The target is a GAF domain-containing protein from Burkholderiales.

Target sequence: MFGQRLFTVLAYDATSSRLGRLHSNRPDINPVGGMKRVTQSRWAEQVLHRGEIFRGSTRDDLQAVFSEYEVLWSIGCESVLNIPVRNAGITLGTLNLLDEAGRYDRADLDLAFVFAQLTVSTMEVQARQMRARDEPGRLEQV

Starting minibinder: MSSQEILEQAFADNDIYKIIDFLFSKGYSKKEARKIFEEFYEELKELGFPLSSEQIEEALEYLK

Predicted complex (target, then binder):
């Protein structure tokens, strides 16, 4: 439906302000791991706190938001759709789709929310196990 | 109301029937909604992050 070169799933624990990567189709560059601290940012406010989709259309949009942008560029990722997964007004995490520039410019955001909503049960199960593990460092939002 | 507020209400309970009602409110037919669920289910499965099989089976049966 949407397409992607990179797909990741992040779990978010709002109580502790921690983010952990549950899934990646490129674990060689996006390691799956335990919960790490979330950096305060405009991205975190938009996606995690307000539950709004972030859409970046270009290499420069990725550079402006993600500290790991060089890694993303190296595998041809130049655009992004960060889709919050929410239940009962609480953000549980994100689905993240990345691909070539402009890929998501005409994505149907209502369908993107439906896509993310279908993962809530799986997210809750997997995030519970991850919350038992703290790791040092910070996660880079994809 | 904003689209996001409408979506939040539709998805608040993780209730598959509220998701279906949301699709109908956007103008999708029963047949179109069924196709959307089938495509999303297969896409999530291929991505390695599958749906609850119980939820998707219930939705597809309802949309038959």
């Amino acid at each position: 439906m949407f397409g992607q070169r990179l797909f990741t799933v992040l779990a978010y624990d709002a109580t502790s302000s921690r983010l952990g990567r549950l899934h990646s189709n490129r674990p060689d560059i996006n390691p799956v791991g335990g919960m790490k601290r979330v950096t305060q940012s405009r991205w975190a406010e938009q996606v995690l706190h307000r539950g709004e989709i972030f859409r970046g259309s270009t290499r420069d949009d990725l550079q402006a938001v993600f500290s790991e942008y060089e890694v993303l560029w190296s595998i041809g990722c130049e655009s992004v759709l960060n889709i919050p997964v929410r239940n009962a007004g609480i953000t549980l995490g994100t689905l993240n789709l990345l691909d070539e520039a402009g890929r998501y410019d005409r994505a149907d955001l209502d369908l993107a929310f439906v896509f993310a909503q279908l993962t809530v049960s799986t997210m809750e199960v997997q995030a519970r196990q991850m919350r038992a593990r703290d790791e040092p460092g910070r996660l880079e939002q994809v | 109301m904003s689209s996001q507020e409408i979506l939040e209400q539709a998805f608040a309970d993780n209730d598959i029937y509220k998701i279906i009602d949301f699709l109908f409110s956007k103008g999708y037919s029963k047949k179109e909604a069924r196709k959307i669920f089938e495509e999303f289910y297969e896409e999530l499965k291929e991505l390695g992050f599958p749906l609850s099989s119980e939820q998707i089976e219930e939705a597809l049966e309802y949309l038959k």

All structures and changes in binding described here come from computation, not experiment.

The first candidate, p.Gln4Glu/p.Leu44Ile/p.Phe49Leu, is predicted to bind much more weakly than the starting design. In helix 1, Glu4 loses the hydrogen bond to the backbone of target Arg50. In helix 3, Ile44 keeps target Phe115 but leaves Thr119. The loop residue Phe49 spanned target Val9, His23, Thr119, Thr122 and Gln126, whereas the smaller leucine reaches only Phe7 and His23. Any of these losses could matter, and the start remains the working design.

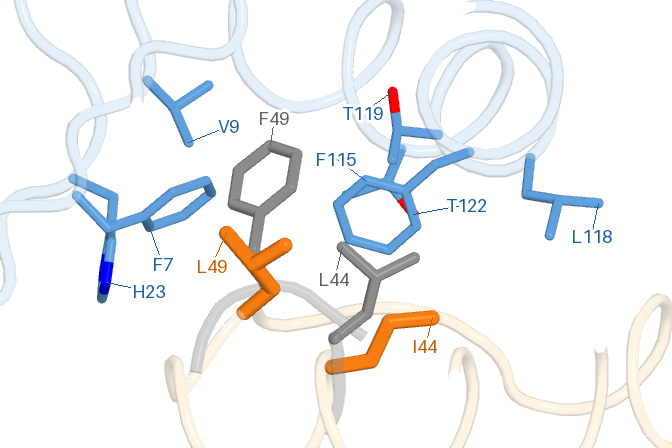
Edits p.Phe49Leu and p.Leu44Ile near target Phe7, His23, Phe115 and Thr119, with old side chains gray, new ones orange and target residues blue. Here and below, any dashes link polar atoms that lie close in one sampled model; some don't hold up in repeat predictions, and the text doesn't count them.

With p.Ala12Leu/p.Ile36Tyr, predicted affinity falls sharply. Leu12 in helix 1 rests against target Ala88, but the backbone hydrogen bond between them is gone. Tyr36 in helix 3 extends beyond target Leu111 to Met1 and Val114 and bonds to the Leu111 backbone. Binder Gln4 and Asn14 lose hydrogen bonds, so the added bulk may unseat helix 1. Neither edit is kept.

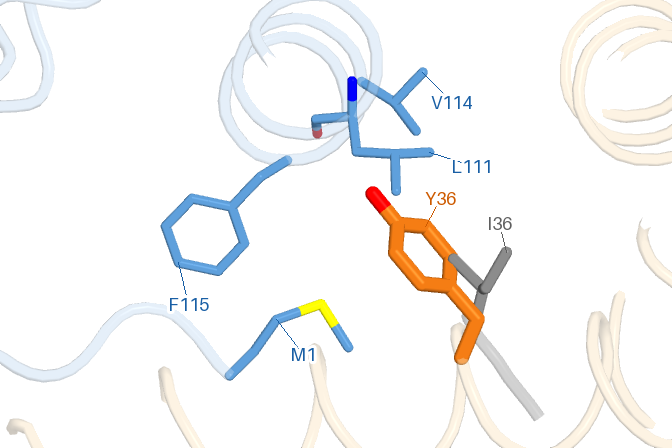
Edit p.Ile36Tyr beside target Met1, Leu111, Val114 and Phe115.

The candidate p.Phe11Arg/p.Phe40Ile/p.Glu43Phe is predicted to bind more tightly. In helix 1, Arg11 trades ring packing on target Phe113 and Val114 for hydrogen bonds to Asn87 and Gln117. In helix 3, Ile40 covers less than phenylalanine did but retains target Phe115 and Leu118, while Phe43 leaves Met1 for Phe7, Leu95 and Thr119, a largely nonpolar patch suited to a ring. The binder shifts, and the credit cannot be divided among the edits. All three enter the working design.

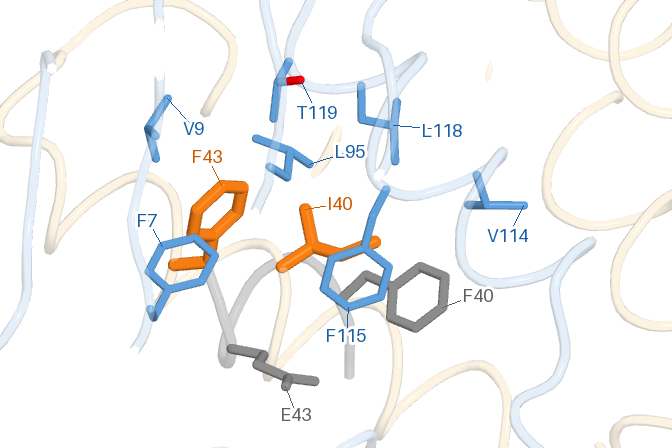
Edits p.Phe40Ile and p.Glu43Phe among target Phe7, Leu95, Phe115, Leu118 and Thr119.

Predicted affinity is essentially unchanged by p.Ile36Val/p.Phe49Arg. Val36 preserves the packing against target Met1 and Leu111 and adds Phe115. Arg49 finds no lasting partner where phenylalanine touched target Thr122 and Gln126. Either the effects cancel or the loop contributes little in this pose, and the working design stays as it is.

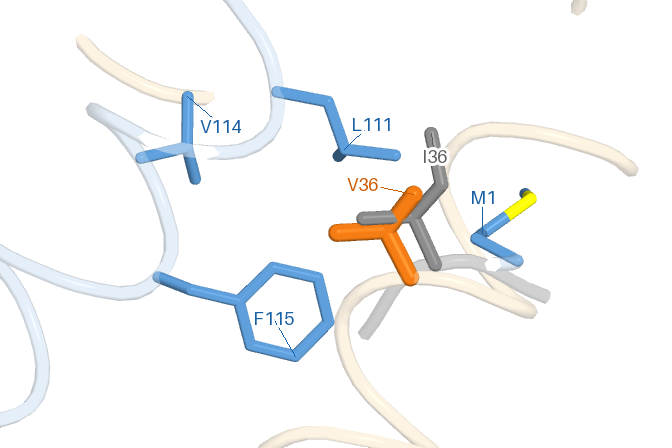
Edit p.Ile36Val with target Met1, Leu111, Val114 and Phe115.

For p.Arg11His/p.Phe22Arg, the modelled interaction gets much weaker. The shorter His11 only grazes target Asn87 and makes neither of arginine's hydrogen bonds. In helix 2, Arg22 forms a salt bridge with target Asp110 but gives up the ring's contact with Val114. The binder moves, and the new charge pair apparently cannot repay these losses. The pair is dropped.

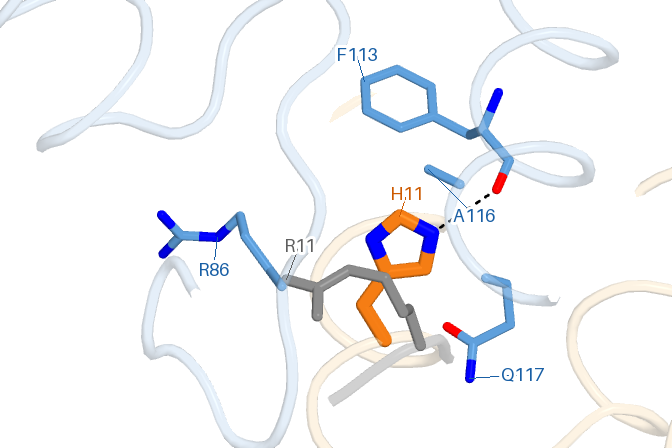
Edit p.Arg11His near target Arg86, Phe113 and Gln117, with the old binder laid onto the new pose.

The combination p.Leu7Met/p.Glu8Ser/p.Ile40Ser is predicted to bind far worse. In helix 1, Leu7 lay against target Phe113, Val114 and Gln117, and Glu8 against Gln117; neither replacement holds a steady contact. Small, polar Ser40 abandons target Phe115 and Leu118 for Met1. Losing nonpolar packing on two helices at once probably explains the result and the altered pose. None is retained.

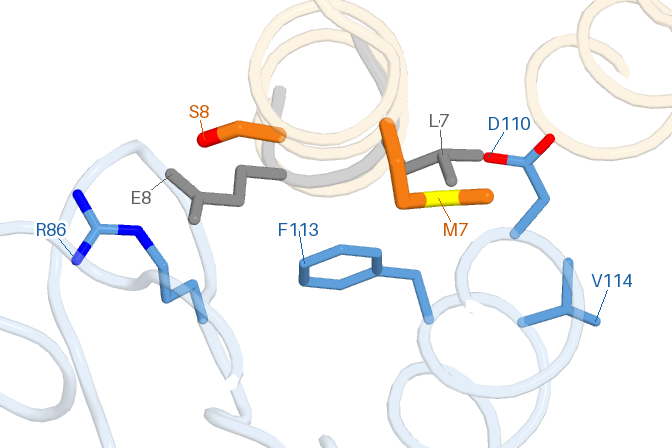
Edits p.Leu7Met and p.Glu8Ser near target Arg86, Phe113 and Val114, with the old binder superimposed on the new pose.

Predicted affinity falls with p.Leu7Phe/p.Glu39Lys/p.Leu47Glu. Phe7 on the binder keeps only target Phe113. In helix 3, Lys39 loses glutamate's hydrogen bond to the backbone of target Met1, while Glu47 exchanges leucine's packing on Val9 and His23 for contact with Phe7 and hydrogen bonds to His23. The pose changes, drawing binder Arg11 away from target Asn87. No single cause stands out, and the working design is unchanged.

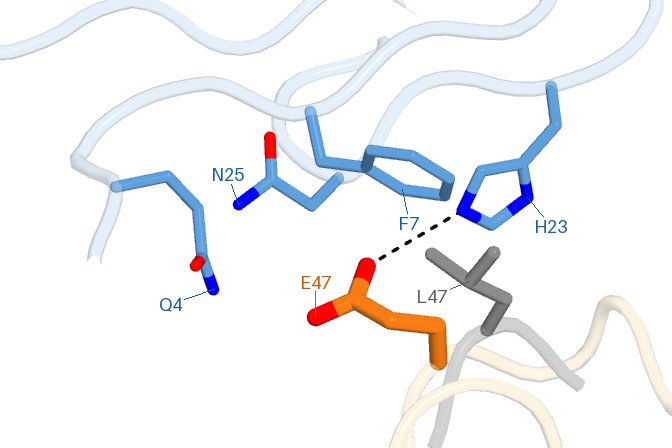
Edit p.Leu47Glu beside target Phe7, His23 and Asn25, with the old binder overlaid on the new pose.

The candidate p.Arg11Phe/p.Leu23Met is predicted to bind more weakly. Phe11 covers target Asn87, Gln117 and Val120, but its ring cannot supply arginine's hydrogen bonds. Met23 in helix 2 settles against target Val114, which leucine hardly reached. Packing alone seems insufficient at position 11, although the second edit clouds the comparison. Both are set aside.

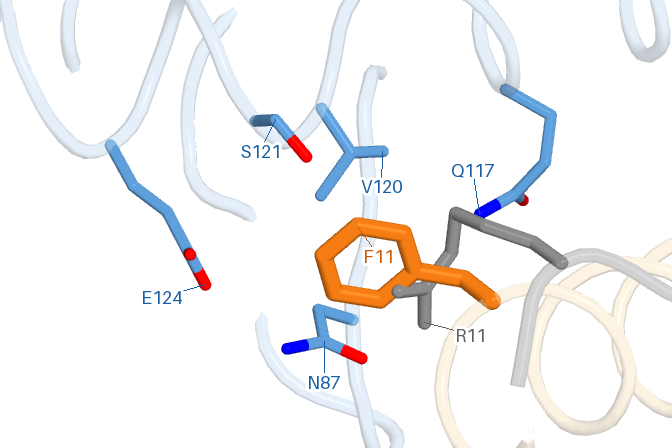
Edit p.Arg11Phe among target Asn87, Gln117, Val120, Ser121 and Glu124.

With p.Arg11Gln/p.Glu39Lys, the modelled interaction becomes far weaker. Gln11 still lies against target Gln117 and Val120 but forms no hydrogen bond, perhaps because it is too short. Lys39 again fails to hold target Met1, as expected if the backbone there needs an acceptor. Arg11 and Glu39 stay.

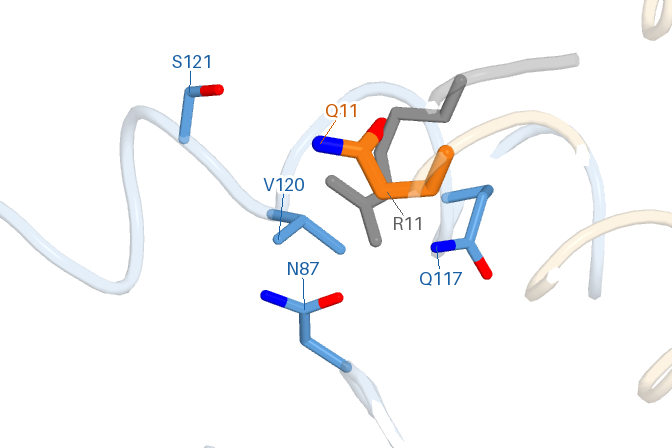
Edit p.Arg11Gln near target Asn87, Gln117, Val120 and Ser121.

The edits p.Arg11Leu/p.Lys26Arg/p.Ser52Tyr bring a large fall in predicted affinity. Leu11 likewise keeps target Gln117 and Val120 without hydrogen bonding. Arg26 in helix 2 preserves the salt bridge to target Asp110 but loses lysine's packing, and Tyr52 in helix 4 adds a backbone hydrogen bond to target Thr122. The recurring loss at position 11 is a plausible cause, and the candidate is not adopted.

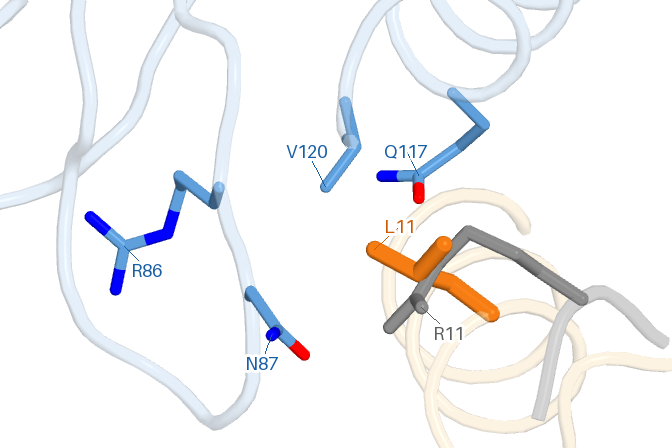
Edit p.Arg11Leu beside target Arg86, Asn87, Gln117 and Val120.

The candidate p.Leu47Gln/p.Leu51Glu is predicted to bind better. Gln47 touches target Phe7 and hydrogen-bonds to His23. In helix 4, Leu51 only brushed the target, whereas Glu51 lies along target Ser121, Thr122 and Val125 and bonds to Thr122 and Gln126. Polar tips seem to suit these partners better than leucine does. The binder also shifts, giving Arg11 a backbone bond to target Ala88 but placing it near the like charge of Arg86. Both edits join the working design.

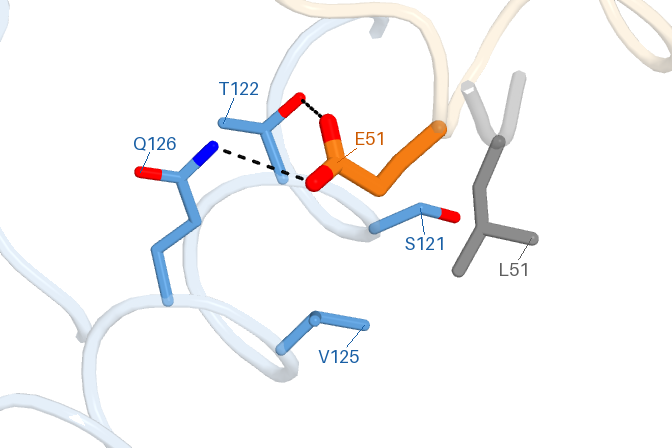
Edit p.Leu51Glu with target Ser121, Thr122, Val125 and Gln126.

For p.Asp15Asn/p.Leu44Phe, predicted affinity falls. Loop position 15 has no stable contact before or after. Phe44 adds target Phe115 to leucine's contact with Thr119, but binder Phe49 loses target Leu22 and Gln126. The larger ring may disturb the nearby loop, and neither edit is carried forward.

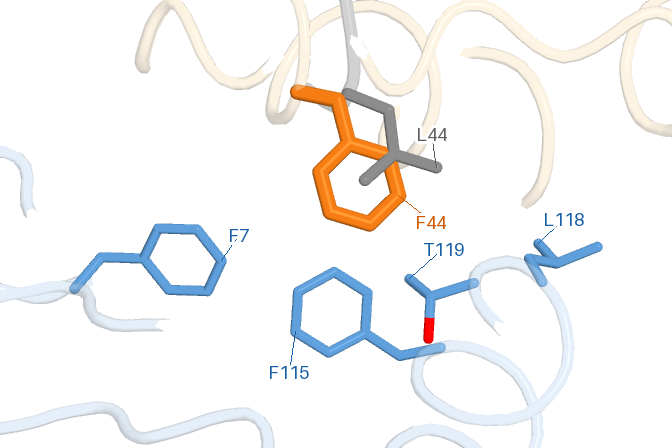
Edit p.Leu44Phe among target Phe7, Phe115, Leu118 and Thr119.

The pair p.Leu44Tyr/p.Gly48Gln is predicted to bind worse. Tyr44 reaches target Leu95, Phe115 and Thr119 and bonds to the Phe115 backbone, while Gln48 in the loop loses glycine's faint contact with target Gln126. The binder repositions and Arg11 lets go of target Arg86 and Ala88. The local gains do not explain the outcome, though a ring at 44 may be too bulky. The working design keeps Leu44 and Gly48.

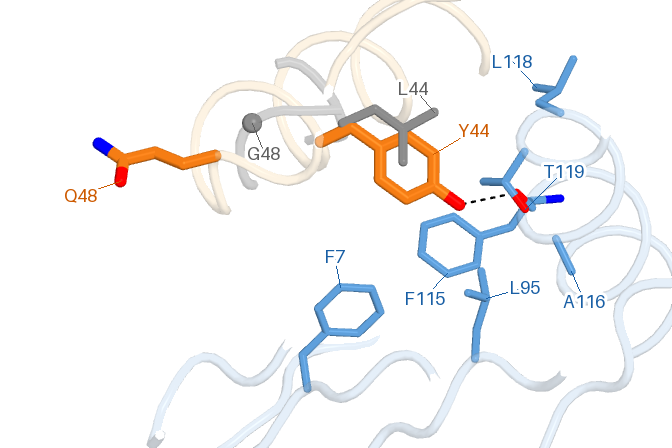
Edits p.Leu44Tyr and p.Gly48Gln, shown with target Phe7, Leu95, Phe115 and Thr119.

With p.Arg11Tyr/p.Asn14Gly, the modelled interaction gets stronger. Tyr11 covers target Asn87, Gln117 and Val120, as phenylalanine did earlier, but also hydrogen-bonds to Ser121 and Glu124. Removing arginine ends the close approach to the positive charge of target Arg86. Gly14, in the adjoining loop, surrenders asparagine's contacts with target Gln117 and Val120. A ring with a hydroxyl tip plausibly satisfies both the packing and the polar groups here, though glycine's share is unknown. This becomes the working design.

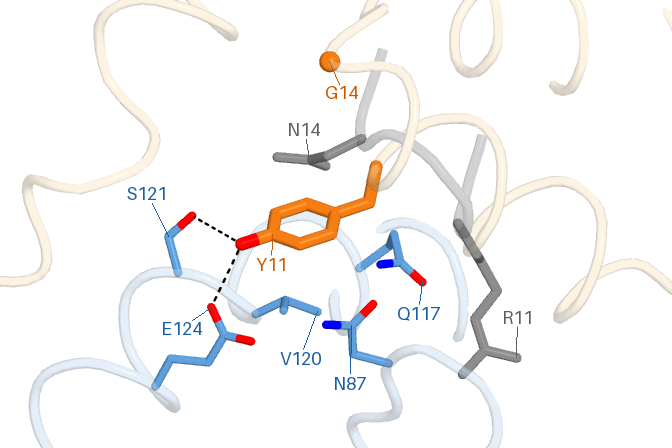
Edit p.Arg11Tyr with p.Asn14Gly near target Asn87, Gln117, Ser121 and Glu124, with the old binder laid onto the new pose.

The candidate p.Ser3Asp/p.Tyr28Arg is predicted to bind about as well. In helix 1, Asp3 replaces a hydrogen bond to target Asp110 with a repulsive pairing. Loop residue Arg28 swaps tyrosine's bond to target Asp108 and packing on Leu111 for salt bridges to Asp108 and Asp110, while binder Lys26 loses its own bridge. Gains and losses may balance, and the edits are not taken up.

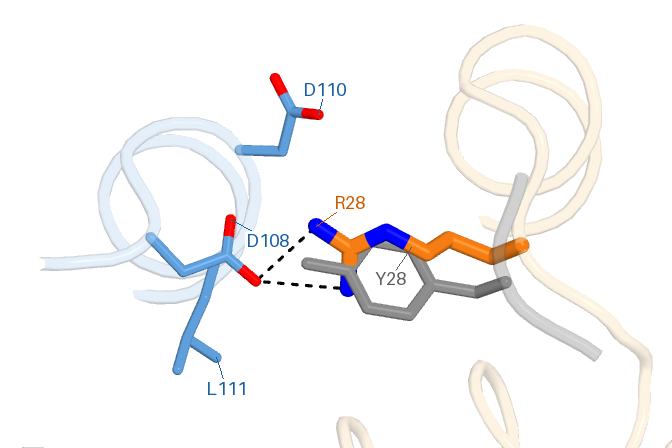
Edit p.Tyr28Arg beside target Asp108, Asp110 and Leu111.

Predicted affinity drops steeply with p.Ile36Phe/p.Ile40Gln. Phe36 spreads from target Leu111 onto Met1, Val114 and Phe115. Gln40 still meets target Phe115 and Leu118, but brings a polar amide to a hydrophobic surface. Burying that amide, crowding by the ring, or both could be responsible. Both isoleucines remain.

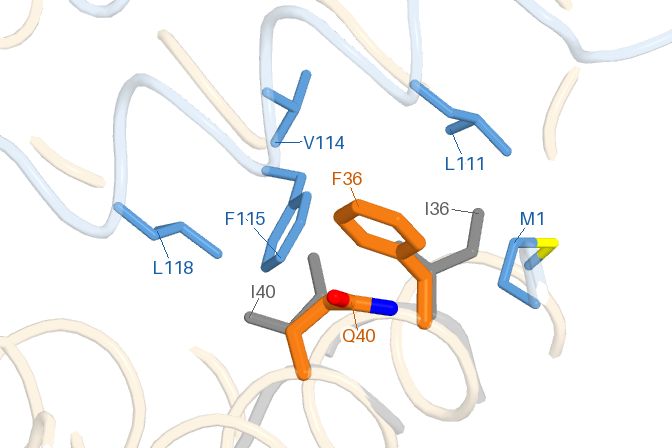
Edits p.Ile40Gln and p.Ile36Phe among target Met1, Leu111, Val114, Phe115 and Leu118.

The candidate p.Glu39Ser/p.Ile40Trp is predicted to bind much more weakly. Ser39 loses the hold on target Met1. Trp40 extends to target Phe7 and Leu95 and bonds to Thr119, but binder Phe43 loses target Gln4 and Phe115, suggesting that the two rings compete for space. The edits are discarded.

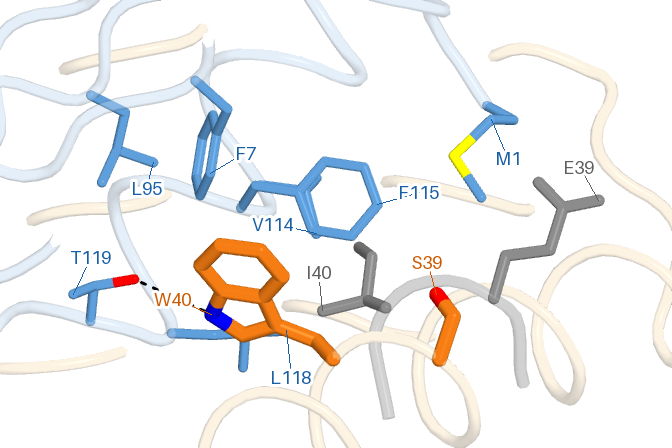
Edits p.Ile40Trp and p.Glu39Ser near target Met1, Phe7, Leu95, Phe115 and Thr119.

With p.Tyr28Leu/p.Gln47Ala/p.Ile56Val, the modelled interaction gets weaker. Leu28 reaches neither target Asp108 nor Leu111. Ala47 touches target His23 but loses the hydrogen bond to it and the contact with Phe7, while Val56 in helix 4 keeps target Leu118. The missing polar contacts probably matter most, and the working design stands.

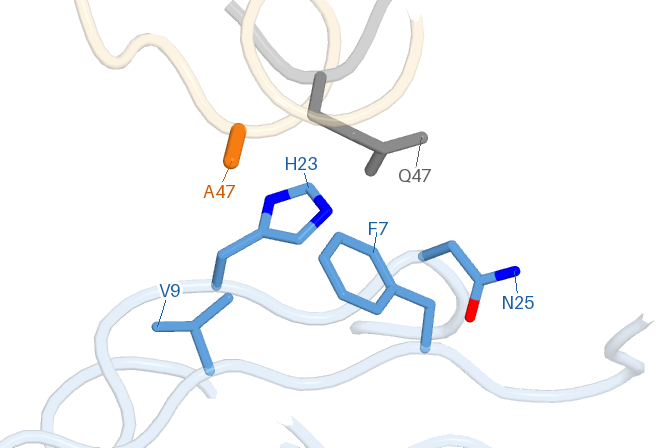
Edit p.Gln47Ala beside target Phe7, Val9, His23 and Asn25.

The best design overall carries p.Phe11Tyr/p.Asn14Gly/p.Phe40Ile/p.Glu43Phe/p.Leu47Gln/p.Leu51Glu. It is predicted to bind far more tightly than the start, with a confidently modelled interface.

Final sequence: MSSQEILEQAYADGDIYKIIDFLFSKGYSKKEARKIFEEIYEFLKEQGFPESSEQIEEALEYLK

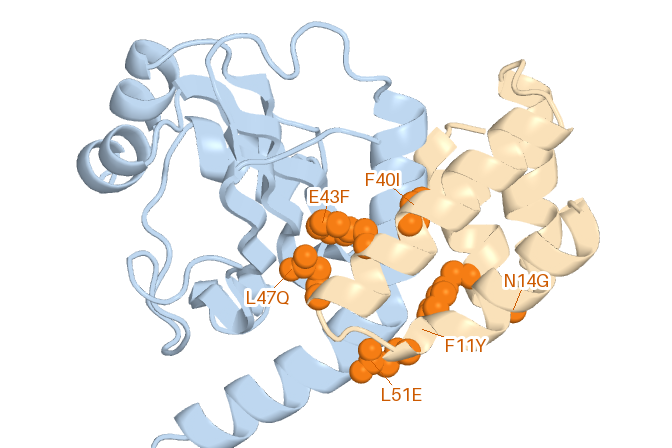
The final complex, with the target pale blue, the binder pale orange and the side chains that differ from the start as orange spheres.

The predictions favor a hydrophobic center of moderate bulk against the target helix bearing Leu111, Val114, Phe115, Leu118 and Thr119. Binder Leu7, Ile36, Ile40 and Leu44 provide aliphatic packing there, supported by Phe22 and Phe37, while Phe43 and Phe49 offer rings to the area around target Phe7.

Around that center, the predictions favor polar groups long enough to find partners. Position 11 does best with a side chain that both packs and hydrogen-bonds, such as tyrosine reaching target Ser121 and Glu124. Binder Glu39 bonds to the backbone of target Met1, Gln47 to His23 and Glu51 to Thr122, while Ser3, Lys26 and Tyr28 engage the acidic patch at target Asp108 and Asp110.

Since edits came in groups, the cautions are inferences. The predictions argue against rings at binder positions 36 and 44, tryptophan or polar residues at 40, lysine or serine at 39, and side chains at 11 that make no hydrogen bond. Extra bulk often adds local contacts while predicted affinity falls.